# Substitutions in a nanobody designed against a bacterial glyoxalase-family protein

The target is a bacterial glyoxalase/bleomycin resistance protein/dioxygenase.

Target sequence: MKRFHIALAVANLDESIGDYSRRLGQSPSAVVPGQYAMWRTDLLNFSINEKPEKAGQLRHIGFEDDAAEGYSSSFDVNGLEWELFSAAEQDARIVSTYGIPAPR

Starting nanobody, numbered sequentially rather than by an antibody scheme: EVQLVESGGGLVQPGGSLRLSCVGSGRLDSNYSMGWYRQAPGQEPEFLARITSRDRLYYADSVKGRFTISRDLAKSTVYLQMDYLKPEDTAVYYCNAFDNDEEKAAWGQGTQVTVSS

Every structure and binding outcome here is a computed prediction, and none comes from an assay.

## F98W

Q: Binder F98, in CDR3, rests against target Q35 and Y98. After F98W, how well is the nanobody predicted to bind compared with the reference, meaning the best design so far?

A: Probably less well, so the starting design remains the reference. The mutant cannot be placed reliably on the target, which leaves no new contacts to read. Tryptophan is still aromatic, but its double ring may be too large for the space phenylalanine fills.

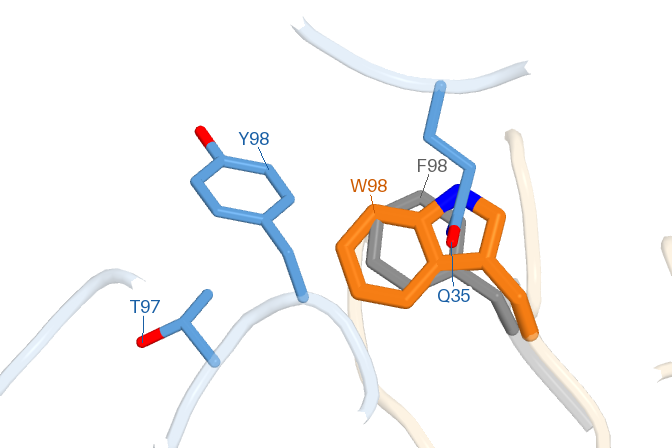
F98W beside target Q35, T97 and Y98, with the old side chain in gray, the new one in orange and target residues in blue. Throughout, dashed lines are the polar contacts of just the one model drawn; a bond that most other predictions lack is treated as absent in the text.

## R56N

Q: Binder R56, in CDR2, forms a salt bridge with target E50. What does R56N do to complex formation?

A: It is predicted to leave it about the same, and the reference stands. N56 hydrogen-bonds to target E50. Binder T52 gains a hydrogen bond to that glutamate and a contact with target G34, while binder Y58 bonds to the backbone of target L13. These neutral interactions may make up for the lost charge pair.

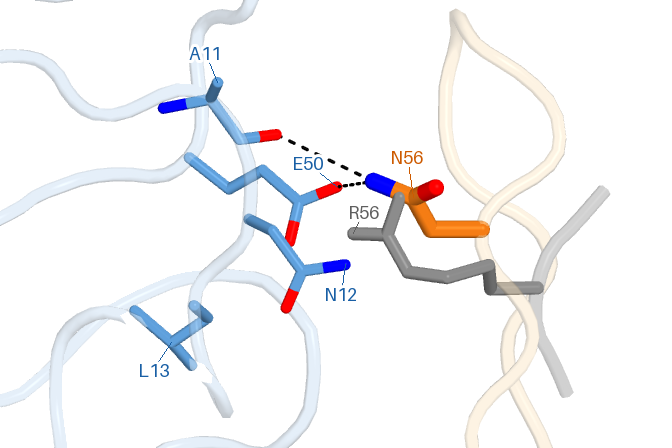
R56N with target A11, N12, L13 and E50.

## D101E/E102K

Q: In the binder's CDR3, D101 only grazes target K51, and E102 has no consistent partner. Is D101E/E102K expected to make a better or a worse binder?

A: Neither; predicted binding stays comparable, and the pair is not kept. E101 lies near target E53, another negative charge, while K102 still finds no lasting contact. Both positions seem peripheral, which could explain why even a charge reversal makes little difference here.

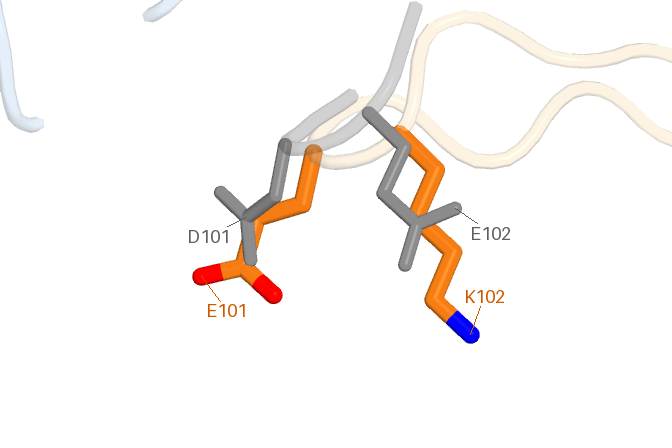
D101E/E102K, with no target residue near enough to be drawn.

## R56Y/Y58E

Q: Binder R56 pairs with target E50, and its CDR2 neighbour Y58 lies against target D14, P33 and G34. How does R56Y/Y58E compare with the reference?

A: It is predicted to fall far short and is dropped. No dependable binding arrangement emerges. The mutant removes a positive charge and adds a negative one near target D14 and E50, so repulsion is plausible, though the two substitutions cannot be judged separately.

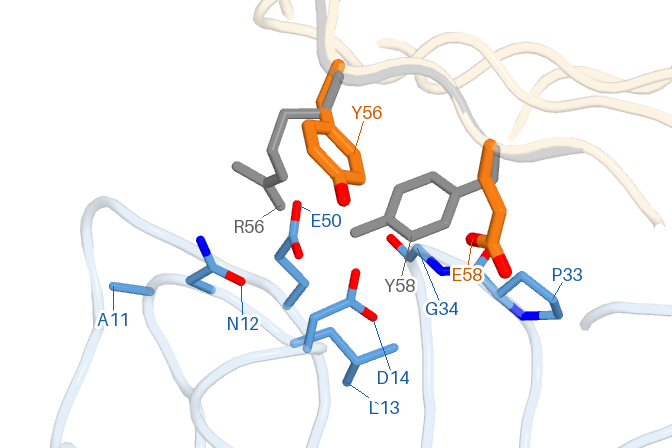
R56Y/Y58E laid onto the earlier design's pose, with target A11, N12, L13, D14, P33, G34 and E50.

## F98V/A105L

Q: Binder F98 contacts target Q35 and Y98, while A105, also in CDR3, only brushes target T97. Is F98V/A105L likely to hurt the interaction?

A: Yes, the prediction is that it does, and the reference is unchanged. The mutant's position on the target is uncertain. Valine may be too short to replace the ring, or leucine may crowd the area by target T97; the pair does not tell us which.

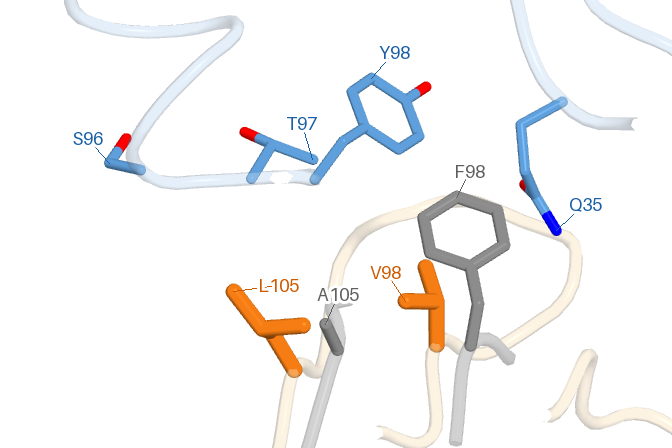
F98V/A105L with target Q35, S96, T97 and Y98.

## Y58F

Q: Binder Y58 touches target D14, P33 and G34, and Y58F removes only its hydroxyl. Is the mutant's predicted binding weaker or stronger than the reference's?

A: Weaker, by prediction, so tyrosine stays. No trustworthy complex is obtained, and contacts therefore cannot explain the result. Perhaps a ring this large needs a polar tip to sit comfortably near target D14.

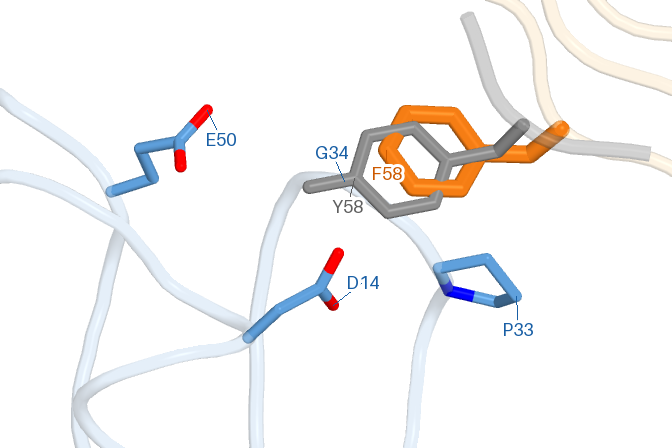
Y58F with target D14, P33, G34 and E50.

## R56E

Q: Binder R56 supplies the positive half of the salt bridge to target E50. After R56E, how well is the nanobody expected to bind?

A: Probably less well than before, and arginine is retained. The model settles on no clear placement. Since neutral asparagine is tolerated, the likely trouble is the new negative charge facing target E50, more than the missing salt bridge.

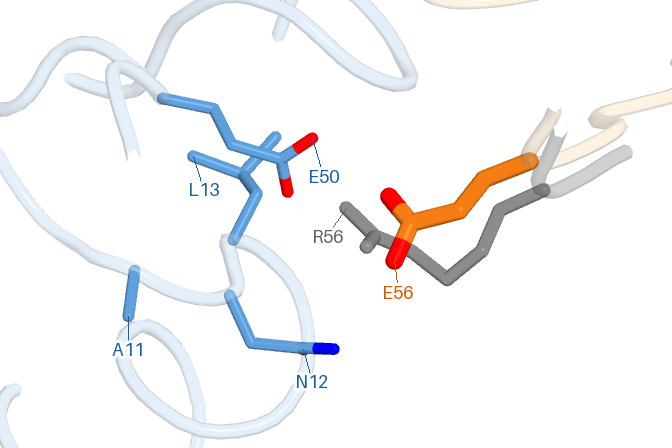
R56E with target A11, N12, L13 and E50.

## R50K/T52E

Q: In CDR2, binder R50 hydrogen-bonds to the backbone of target P33 and leans on G34 and Q35. Binder T52 lightly touches target G34 and E50. What does R50K/T52E do to complex formation?

A: Complex formation is predicted to be disfavoured, and neither substitution is kept. The bound arrangement is left unresolved. Lysine lacks arginine's flat hydrogen-bonding head, and glutamate would bring a negative charge toward target E50. Either or both could be responsible.

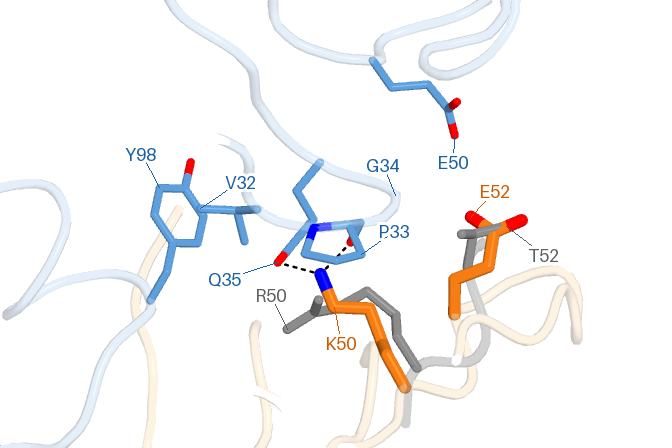
R50K/T52E with target V32, P33, G34, Q35, E50 and Y98.

## E103L

Q: Binder E103, in CDR3, lies along target K51 and forms salt bridges with both K51 and R59. Is E103L predicted to make a better or a worse binder?

A: A worse one, according to the prediction, so the reference holds. The mutant has no well-defined position on the target. Leucine could offer nonpolar contact to the lysine's stem, but it cannot pair with either positive charge, which probably accounts for the loss.

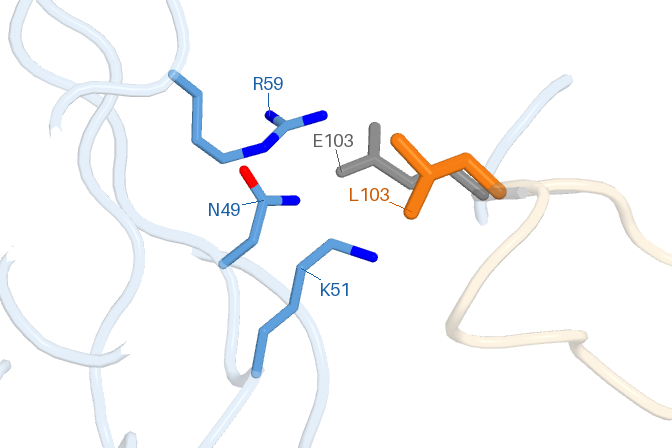
E103L with target N49, K51 and R59.

## E103R

Q: The same binder glutamate bridges target K51 and R59. How does E103R compare with the reference?

A: It probably underperforms and is set aside. Again no reliable complex appears. Arginine would put a positive charge beside two others. Taken with the leucine result, this suggests that the site wants an acid, and that a long or polar side chain is not enough.

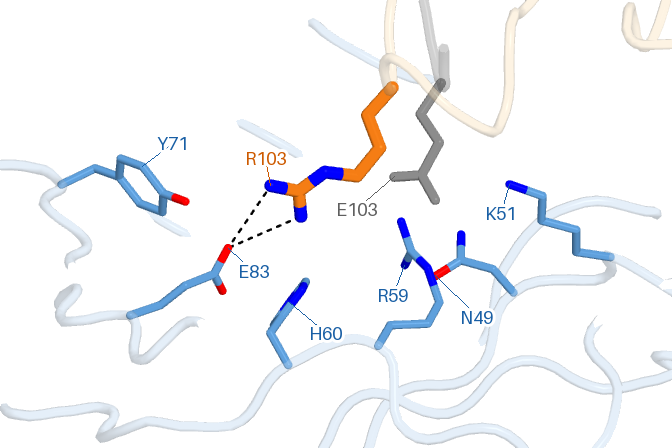
E103R with target N49, K51, R59, H60, Y71 and E83.

## R54K/Y58L

Q: In CDR2, binder R54 rests on target P52, and binder Y58 covers target D14, P33 and G34. Is R54K/Y58L likely to hurt the interaction?

A: No, it is predicted to help, and this mutant becomes the reference. K54 keeps the contact with target P52 and adds a salt bridge to target E53. L58 touches only target P33, and binder R56 gains a salt bridge with target D14. Binder Y37 and R50 lose their hydrogen bonds to the backbone of target Y98 and P33, respectively.

The new charge pairs may outweigh those losses, and the smaller leucine may give R56 access to the aspartate. Neither substitution can take the credit alone.

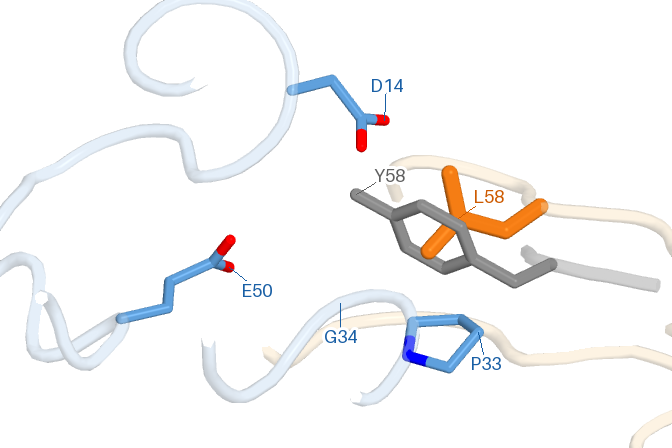
The Y58L substitution of this pair, with target D14, P33, G34 and E50.

## S53Y

Q: Binder S53, in CDR2, makes only a glancing contact with target P52. With S53Y, is predicted binding weaker or stronger than that of the new reference?

A: It is predicted to be stronger, and the substitution is carried forward. Y53 lies against target P52 and E53 and hydrogen-bonds to E53. Binder R50 also recovers its bond to the backbone of target P33. Tyrosine seems to suit this loop twice over, with a ring to cover the proline and a hydroxyl able to reach the glutamate.

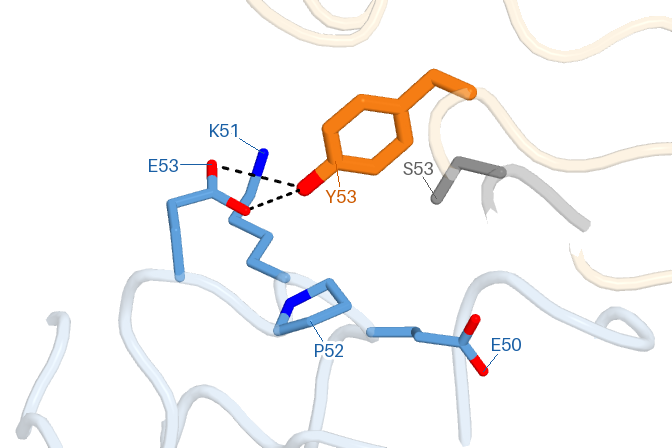
S53Y with target E50, K51, P52 and E53.

## L58V

Q: In the current reference, binder L58 sits against target G34. After L58V, how well is the nanobody predicted to bind?

A: Probably better than before, so valine joins the reference. V58 contacts target P33 instead of G34. A compact, branched side chain may fit the proline more neatly, although this small shift in contacts does not fully explain the gain. Evidently position 58 can do without a hydroxyl when its side chain is small.

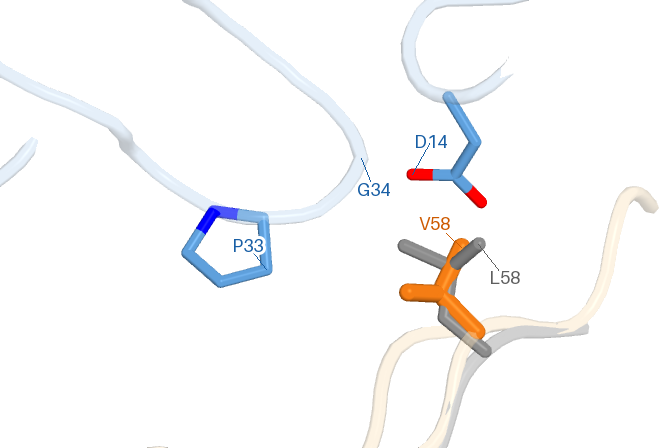
L58V with target D14, P33 and G34.

## F98S

Q: Binder F98 now touches target Q35, T97 and Y98. What does F98S do to complex formation?

A: It is predicted to be strongly disfavoured, and phenylalanine stays. S98 and binder R50 both hydrogen-bond to target Q35, while binder T52 gains contact with target G34 and a bond to target E50. However, R50 loses its bond to the target P33 backbone, binder K54 leaves target P52, and binder E103 loses its salt bridge to target K51.

New hydrogen bonds apparently cannot replace the ring, whose removal seems to unsettle both CDR2 and CDR3. With tryptophan also faring worse, a close fit in size looks important.

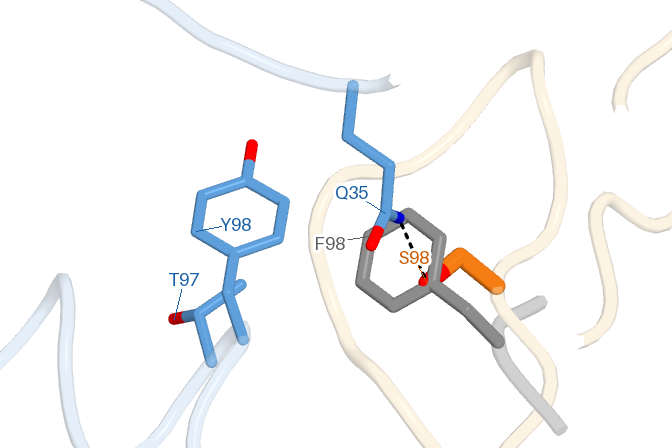
F98S with target Q35, T97 and Y98.

## N100T

Q: Binder N100, in CDR3, uses its backbone to hydrogen-bond to target K51. Is N100T expected to make a better or a worse binder?

A: A worse one is predicted, so asparagine remains. T100 keeps the same backbone bond, and the contacts do not explain the decline. One possibility is that threonine, which branches close to the backbone, suits the loop's shape less well.

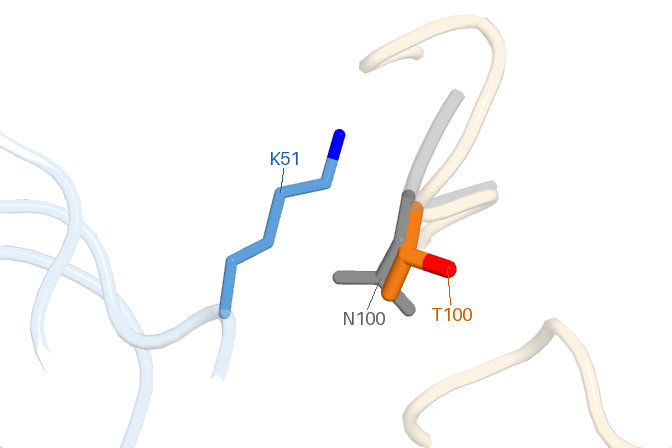
N100T with target K51.

## Y53W

Q: Binder Y53 covers target P52 and E53 and hydrogen-bonds to E53. How does Y53W compare with the reference?

A: It is predicted to underperform by a wide margin and is not kept. W53 still touches target P52 but loses both interactions with E53. Binder K54 also loses contact with target P52, although binder R50 gains a bond to target Q35. Tyrosine's advantage over serine therefore probably reflects its shape and hydroxyl more than sheer bulk.

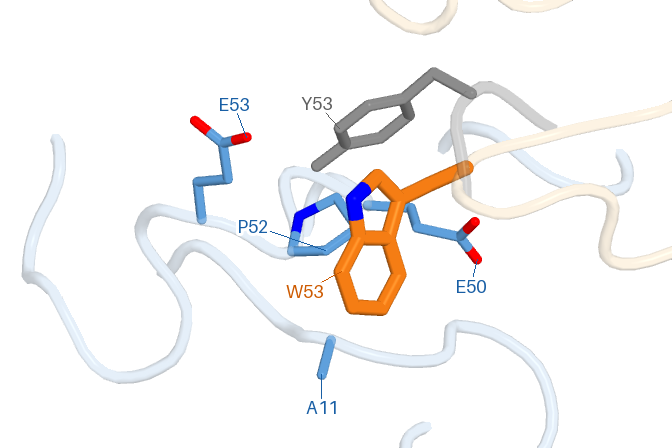
Y53W with the old binder laid onto the new pose, beside target A11, E50, P52 and E53.

## The resulting design

The best design carries S53Y/R54K/Y58V, all in CDR2. It is predicted to bind far better than the starting nanobody, with moderate confidence in the modelled interface.

Final sequence: EVQLVESGGGLVQPGGSLRLSCVGSGRLDSNYSMGWYRQAPGQEPEFLARITYKDRLVYADSVKGRFTISRDLAKSTVYLQMDYLKPEDTAVYYCNAFDNDEEKAAWGQGTQVTVSS

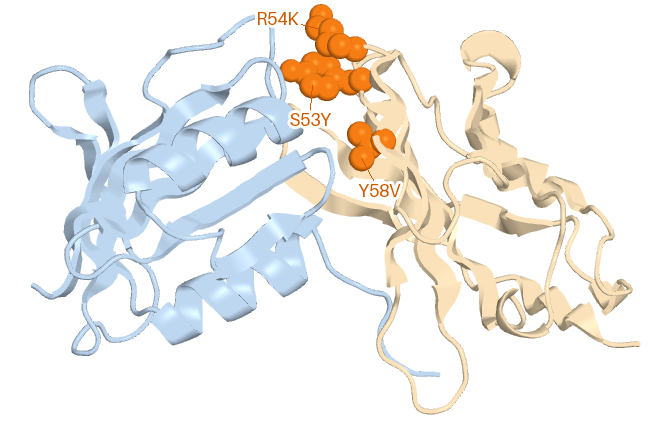
The whole final complex, with the target in pale blue, the binder in pale orange and side chains that differ from the start as orange spheres.

## What this target wants from a binder

In CDR2, the predictions favour tyrosine at 53, against target P52 and E53, and a small nonpolar residue such as valine at 58, against target P33. Binder R50 holds the target's P33 to Q35 stretch, and R56 pairs with target D14 and E50, although asparagine is tolerated at 56 in the starting design. Binder K54 touches target P52, but its own contribution is never isolated.

In CDR3, they favour phenylalanine at 98, against target Q35, T97 and Y98, asparagine at 100, and glutamate at 103 to bridge target K51 and R59. Positions 101 and 102 appear more forgiving. The framework, never varied here, completes the modelled interface: binder F47 meets target P33, binder P45 meets target I100, and binder W107 covers target G99 to P101.

The predictions argue against acidic side chains facing target D14 and E50, losing the acid at binder position 103, tryptophan at 53, phenylalanine at 58, threonine at 100, and making residue 98 either larger or much smaller.